# Side-chain swaps in a nanobody against archaeal eS27

The starting design was a nanobody (VHH) lying across the strands and neighbouring loops of the archaeal small ribosomal subunit protein eS27.

Target sequence: MPQIKQLILTPRSAFLKIKCPKCGMERIVFSHSTHKVYCEGCGELLVIPTGGKAIINSKEIKRVDL

Starting nanobody: QVQLQESGGGLVQAGGSLRLSCAASGSTFSNYAVGWYRQAPGKQRELVAVIIIVSTDYADSVKGRFTISRDNAKNTVYLQMDSLRPEDTAVYYCNAQDADGNSADYWGQGTQVTVSS

Modelled complex:
């Protein structure tokens, strides 16, 4: 493939496995979430939507859709 | 919108097997990210397995024993649980998120799995 095709194939969004910084519960979230997401274990705010890439409150983030 | 119904839980002896089902109604969820979570009494809910289209991932404690799969024709995701141990005893919950960027979060009501020694 030419280099131009490689540039257009760069992923912009992903499903992520994140770990709650307060209680350690893991869950799947979307990188461009349109909703606030709270930890099911302790209620900590994990994901804040921005209209684009969300703010994710986690120290451990793993992409899981590749 | 989408409603999820878990089934297939029950009582089983250690070393046994169960297959859980998560059936969706109200919309097809073939493109959703679907995860199984479990919660034992007095413990935090934990992620067990996830399937996104064809990609899968598992918690270390269940790798090699549990298999997540999807049947798009039946609009259903399965969790095959083999070599069950008493520590697998929990309520198992299905979660689905829209892969098309809506990211709406759907949870089932849960199904009880009890593994006796």
């Amino acid at each position: 493939m030419p280099q131009i095709k490689q540039l257009i194939l760069t992923p912009r969004s992903a499903f992520l496995k994140i770990k709650c910084p307060k209680c350690g519960m893991e869950r799947i979230v979307f990188s461009h979430s349109t909703h606030k997401v709270y930890c099911e274990g302790c209620g900590e705010l994990l994901v804040i939507p921005t209209g684009g890439k969300a703010i994710i409150n986690s120290k451990e983030i793993k992409r899981v859709d590749l | 919108q989408v409603q999820l119904q878990e089934s297939g839980g029950g009582l089983v002896q250690a070393g046994g097997s169960l297959r859980l089902s998560c059936a969706a109604s109200g919309s097809t969820f073939s493109n959703y990210a679907v995860g199984w979570y479990r919660q034992a009494p007095g413990k935090q809910r934990e992620l067990v397995a996830v399937i996104i289209i064809v990609s899968t991932d598992y918690a270390d404690s269940v790798k090699g024993r549990f298999t997540i799969s999807r049947d798009n024709a039946k609009n259903t995701v399965y969790l095959q649980m083999d070599s069950l141990r008493p520590e697998d005893t929990a309520v198992y919950y299905c979660n689905a998120q829209d892969a098309d960027g809506n990211s709406a979060d759907y949870w089932g009501q849960g199904t009880q799995v009890t593994v006796s020694s």

Numbering runs sequentially along each chain rather than following an antibody scheme. All structures and binding effects here came from computation, not experiment.

The nanobody's Ala33, Ile52 and Ala99 gathered around target Phe15, while its Leu47 and Val50 covered target Ile28. In CDR2, Asp57 formed salt bridges with target Lys17 and Lys62. In CDR3, Gln97 hydrogen-bonded to the backbone of target Ile28, and Asp105 paired with target Arg27 while sitting near the like-charged Glu40.

## 1. Ser55→Gln/Ser103→Gly

The predicted binding outlook for Ser55→Gln/Ser103→Gly was neutral, so the starting design remained the current lead. In CDR2, Gln55 rested against target Asp65 and Leu66 without serine's hydrogen bond to the Leu66 backbone. In CDR3, Gly103 gave up hydrogen bonds to target Ser33 and Thr34, but the binder's Asn102 gained a backbone bond to Thr34, possibly compensating.

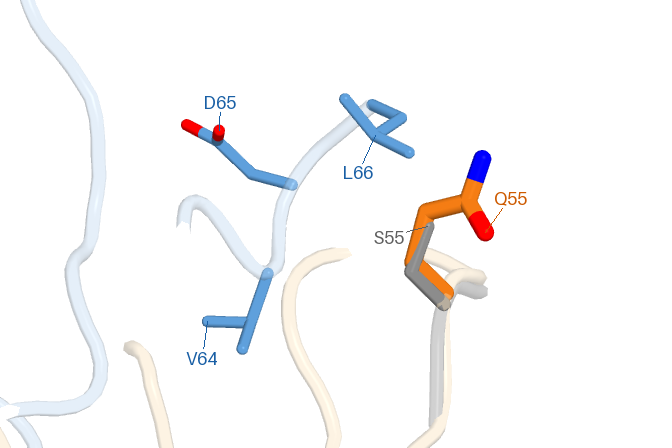
Ser55→Gln beside target Val64, Asp65 and Leu66, with the old side chain gray, the new one orange and target residues blue. Throughout, dashed lines are the polar contacts of just the one model drawn; only those that persist from model to model count as bonds in the text.

## 2. Ala99→Ser

The Ala99→Ser mutant showed poorer predicted binding and was dropped. Alanine in CDR3 had lain against target Phe15. A small polar group may suit that ring less well, but the mutant had no reliable pose to confirm this.

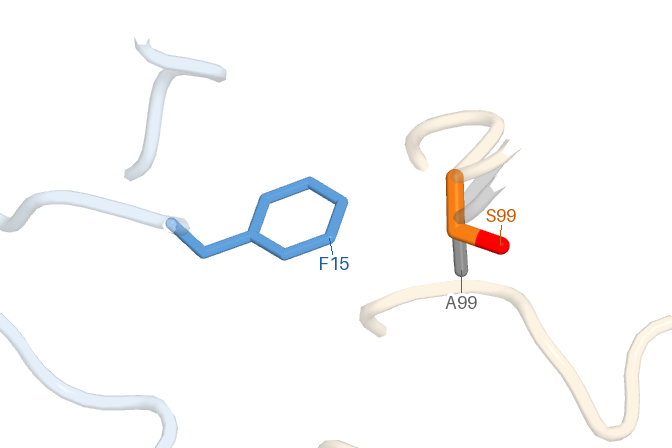
Ala99→Ser near target Phe15, overlaid on the earlier pose.

## 3. Val54→Arg/Ala99→Lys

Once Val54→Arg/Ala99→Lys was introduced, the nanobody became a tighter binder in the model, and this mutant became the current lead. Position 54 in CDR2 had no lasting target contact either way. Lys99 kept the contact with target Phe15, plausibly through its hydrocarbon stem, though neither swap could be credited alone.

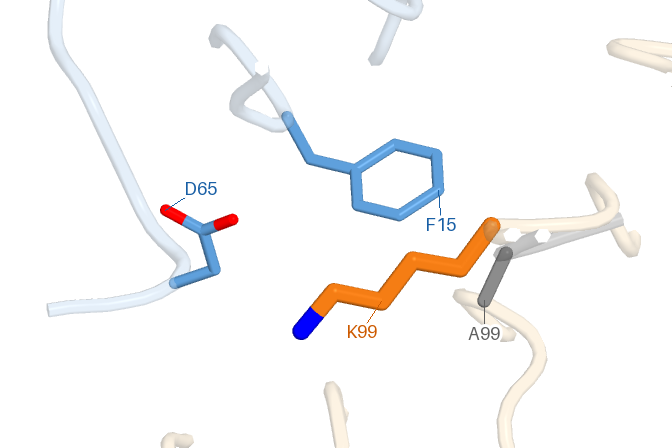
Ala99→Lys with target Phe15 and Asp65.

## 4. Ala33→Leu/Asp57→Val

When Ala33→Leu/Asp57→Val entered the current lead, predicted binding weakened, and the pair was discarded. Leu33 in CDR1 still touched target Phe15, but the binder's Ile52 lost that ring. Val57 met target Val64 instead of pairing with Lys17 and Lys62, probably a poor trade.

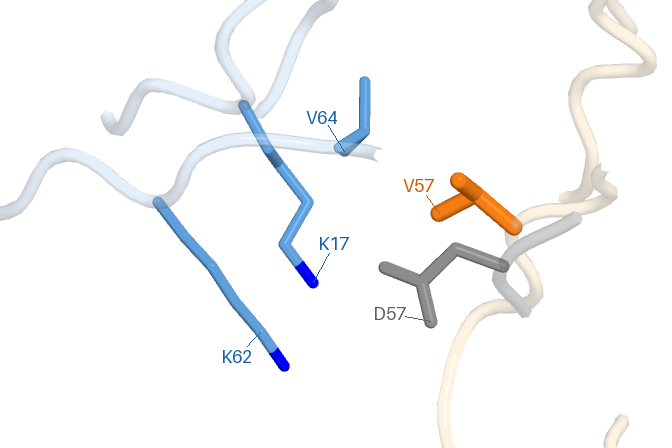
Asp57→Val among target Lys17, Lys62 and Val64.

## 5. Ser103→Trp/Asp105→Asn

For Ser103→Trp/Asp105→Asn, the computed outlook was strongly negative, leaving the lead unchanged. Ser103 had nestled against target Phe30 and Ser33, where tryptophan may have been too bulky. Asn105 also lacked the charge that had paired with target Arg27. Without a dependable pose, the cause stayed uncertain.

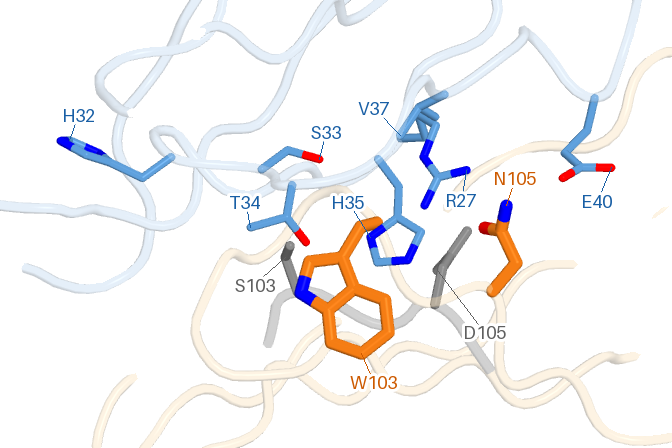
Ser103→Trp/Asp105→Asn overlaid on the earlier pose, near target Arg27, Ser33, Thr34 and Glu40.

## 6. Ser55→Gly/Asp105→Ser

The Ser55→Gly/Asp105→Ser mutant showed poorer modelled binding and was set aside. Position 55 only grazed the target before and after. Ser105 exchanged the salt bridge to target Arg27 for a hydrogen bond to Glu40, and the binder's Gln97 lost its bond to the target's Ile28 backbone. Those losses may have outweighed the gains.

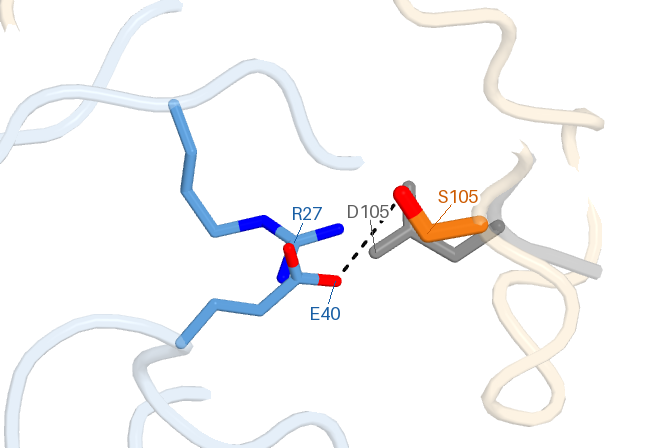
Asp105→Ser with target Arg27 and Glu40, the old binder overlaid on the new pose.

## 7. Asp57→Gly/Gly101→Tyr

With Asp57→Gly/Gly101→Tyr, the nanobody became a much weaker predicted binder, so neither swap was kept. Glycine removed the partner of target Lys17 and Lys62, while tyrosine added bulk where CDR3 had skimmed target Phe30 and Thr34. Either could have hurt, and no trustworthy pose emerged.

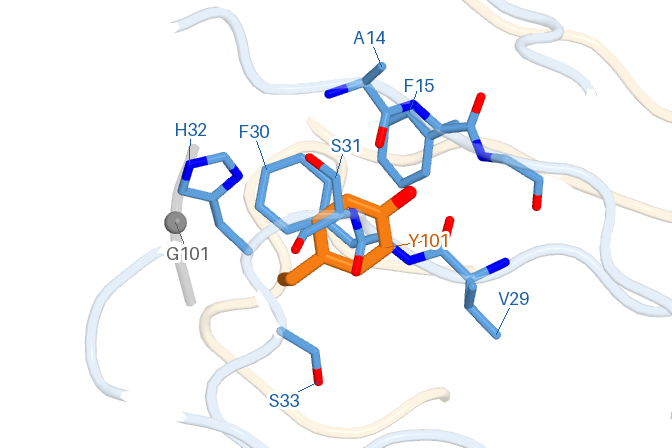
Gly101→Tyr overlaid on the earlier pose, near target Phe15, Phe30 and Ser33.

## 8. Val50→Ser/Ile52→Val

Introducing Val50→Ser/Ile52→Val improved predicted binding, and this mutant became the current lead. In CDR2, Ser50 still touched target Ile28, and Val52 still touched target Phe15, Val64 and Asp65. Smaller side chains might have fitted more comfortably, but the unchanged contacts did not explain the gain.

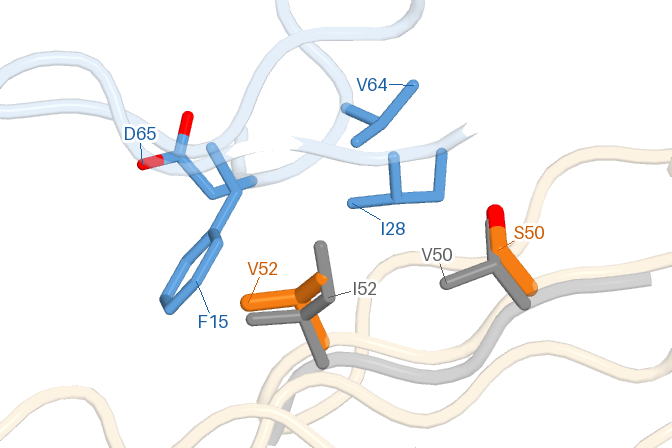
Val50→Ser/Ile52→Val against target Phe15, Ile28, Val64 and Asp65.

## 9. Asp100→Phe/Asp105→Arg

The predicted outlook for Asp100→Phe/Asp105→Arg was negative, and the lead stood. Like the aspartate before it, Phe100 in CDR3 found no stable target contact. Arg105 replaced the salt bridge to target Arg27 with a like-charge approach and gained no acidic partner in this pose. The binder's Tyr37 also left target Met25.

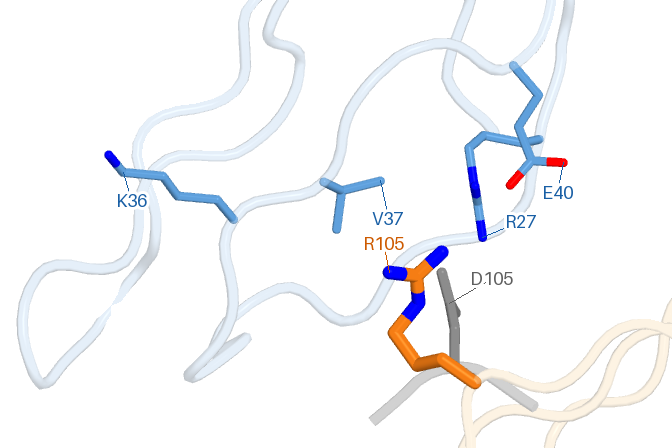
Asp100→Phe/Asp105→Arg, showing position 105 near target Arg27, Val37 and Glu40.

## 10. Ser55→Gly/Asp105→Arg

The Ser55→Gly/Asp105→Arg mutant showed better predicted binding and took over as the current lead. This time Arg105 formed a salt bridge with target Glu40 and lay against Arg27, as arginines can despite their shared charge. Gly55 gave up contacts with target Asp65 and Leu66, and the binder's Tyr37 lost its hold on Met25, Arg27 and Ile28.

Each swap had appeared earlier in an unfavourable pair, so context seemed to matter. Perhaps this combination allowed a pose in which arginine reached Glu40.

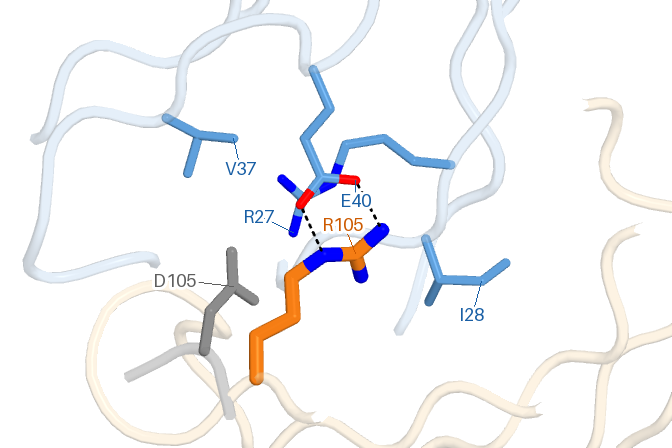
Asp105→Arg with target Arg27, Ile28, Val37 and Glu40.

## 11. Thr56→Trp/Asp100→Ser

Once Thr56→Trp/Asp100→Ser was introduced, the nanobody was a weaker binder in the model, and the pair was dropped. In CDR2, Trp56 merely brushed target Val64, as threonine had. Asp100 had by now settled against target Ser33, Thr34 and His35, hydrogen-bonding to Thr34 and His35. Serine kept only a backbone bond to Thr34, a plausible source of the decline.

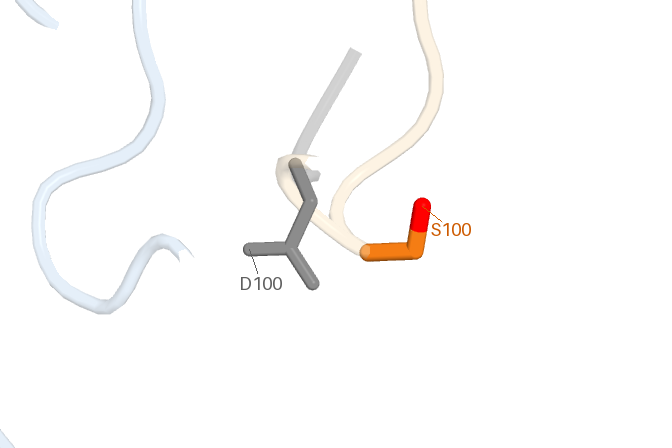
Asp100→Ser, the old binder overlaid on the new pose, with no target residue close enough to draw.

## 12. Ile53→Asp

When Ile53→Asp entered the current lead, computed binding improved, and the swap was carried forward. Isoleucine in CDR2 had made no consistent contact, and aspartate only approached the like-charged target Asp65, so the benefit was probably indirect. Elsewhere, the binder's Gln97 gained a hydrogen bond to target Arg27, Gly101 gained one to target Ser33, and Lys99 shifted from target Phe30 to Phe15.

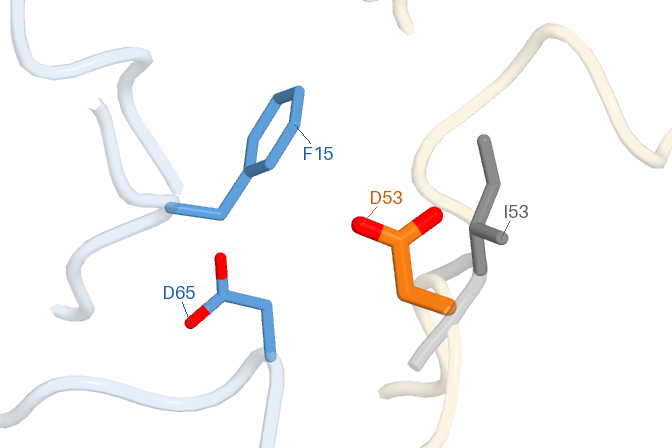
Ile53→Asp near target Phe15 and Asp65.

## 13. Ser103→Asp

The modelled outlook for Ser103→Asp was neutral, so serine stayed. Ser103 had rested on target His35, whereas aspartate touched target Val37 and formed a salt bridge with Arg27. The binder's Gly101 lost its bond to target Ser33, perhaps cancelling the benefit.

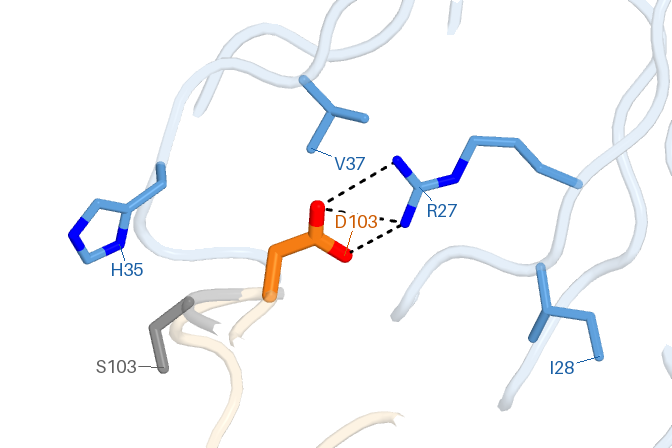
Ser103→Asp with target Arg27, His35 and Val37.

## 14. Ala33→Asp/Ser103→Asn

The Ala33→Asp/Ser103→Asn mutant showed far poorer predicted binding and was discarded without yielding a reliable pose. Ala33 had touched target Phe15, and Ser103 target His35. Since position 103 had tolerated the similarly sized aspartate, placing a charge against Phe15 was the likelier problem.

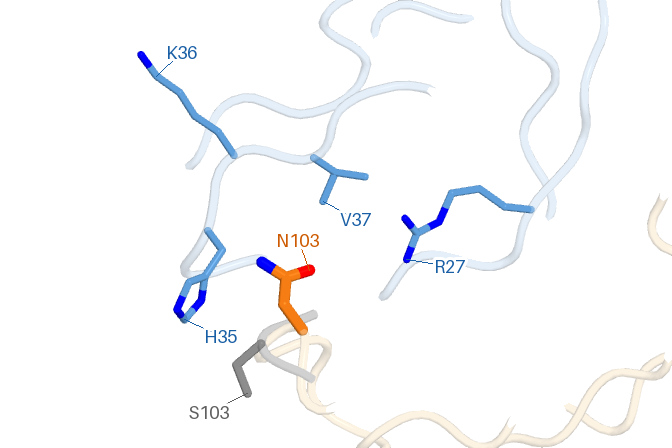
Ala33→Asp/Ser103→Asn overlaid on the earlier pose, showing position 103 near target Arg27, His35 and Val37.

## 15. Arg105→Lys

With Arg105→Lys, the nanobody became a weaker predicted binder, so arginine stayed. Lysine held neither the salt bridge to target Glu40 nor the contact with Arg27, and the binder's Gln97 lost its bond to the target's Ile28 backbone. Arginine's reach and flat guanidinium group apparently offered something that charge alone did not.

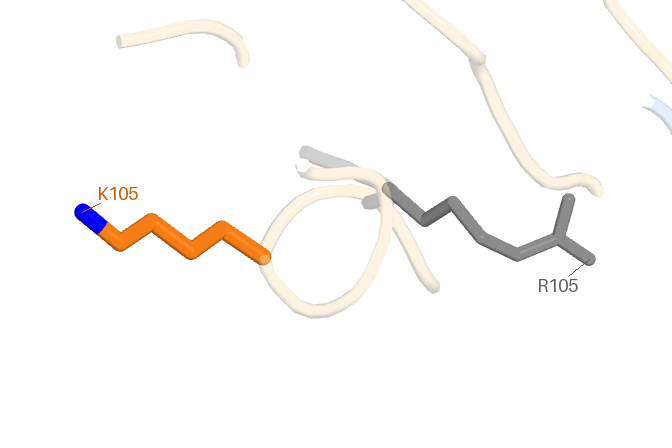
Arg105→Lys, the old binder overlaid on the new pose, with no target residue close enough to draw.

## 16. Asp57→Met

Putting Asp57→Met into the current lead sharply weakened predicted binding, and the swap was rejected. No dependable pose remained. Methionine could not replace aspartate's salt bridges to target Lys17 and Lys62, and this lone swap gave the clearest evidence that the acid mattered.

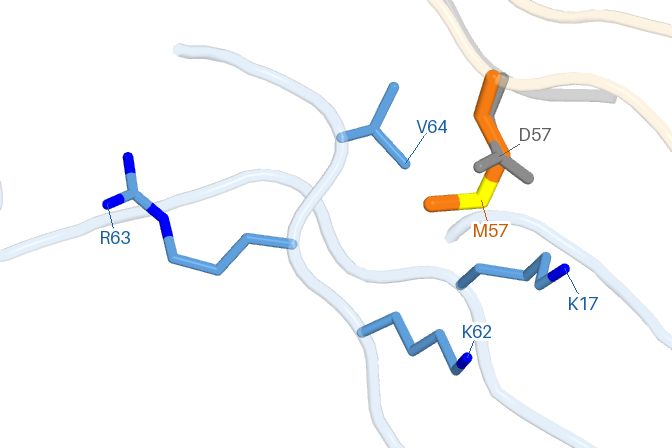
Asp57→Met near target Lys17, Lys62 and Val64.

## 17. Asp53→Trp/Gly55→Ala

For Asp53→Trp/Gly55→Ala, the predicted outlook was negative, and the lead stood. Trp53 removed the like-charge approach to target Asp65 but found no lasting contact. Ala55 met target Asp65 and Leu66, where glycine had hardly reached. The binder's Gly101 lost a backbone bond to target Thr34, hinting again that CDR2 swaps could affect CDR3.

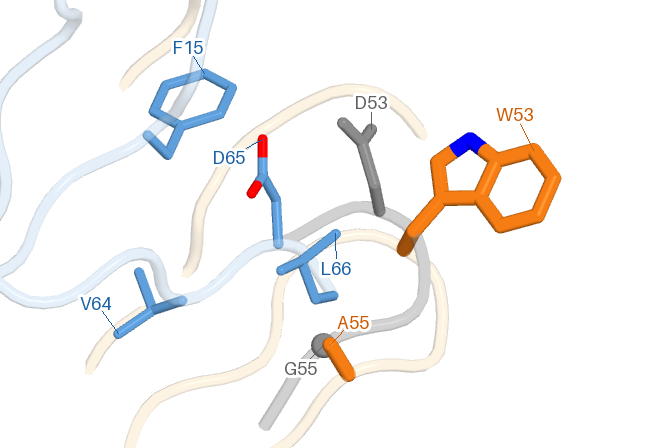
Asp53→Trp/Gly55→Ala near target Phe15, Val64, Asp65 and Leu66.

## The final design and what eS27 wants

Mutant 12 was the best overall, with a confidently modelled interface and far better predicted binding than the start. It carried Val50→Ser/Ile52→Val/Ile53→Asp/Val54→Arg/Ser55→Gly/Ala99→Lys/Asp105→Arg.

Final nanobody: QVQLQESGGGLVQAGGSLRLSCAASGSTFSNYAVGWYRQAPGKQRELVASIVDRGTDYADSVKGRFTISRDNAKNTVYLQMDSLRPEDTAVYYCNAQDKDGNSARYWGQGTQVTVSS

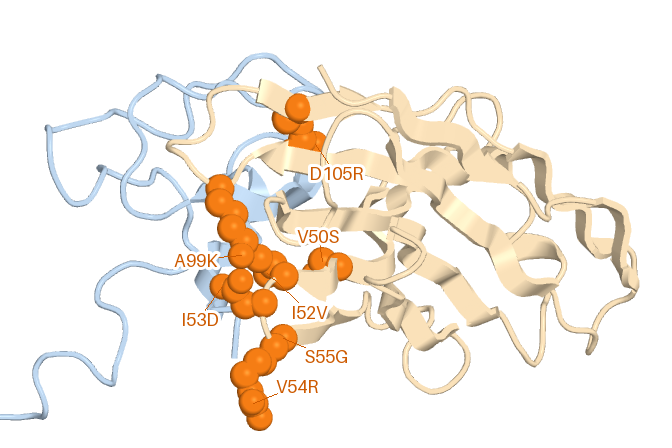
The final complex, with the target pale blue, the binder pale orange and side chains changed from the start as orange spheres.

The predictions most clearly favoured keeping the binder's Asp57 opposite target Lys17 and Lys62, since every mutant lacking it fared worse. Around target Phe15, they favoured hydrocarbon contact from the binder's Ala33, Val52 and the stem of Lys99. Target Ile28 was covered by the binder's Leu47 and small Ser50, with Gln97 bonding to its backbone.

In CDR3, the models preferred arginine over lysine at 105, in a pose that reached target Glu40. They also favoured keeping Asp100 and Gly101 by the target's Ser33–His35 loop, with serine or aspartate at 103. In CDR2, aspartate beat isoleucine at 53 despite having no attractive partner.

The predictions argued against small polar or acidic groups beside target Phe15, and against added aromatic bulk at binder positions 53, 56, 100, 101 and 103. The aromatic swaps all came in pairs, however, so that warning was less certain than the case for Asp57.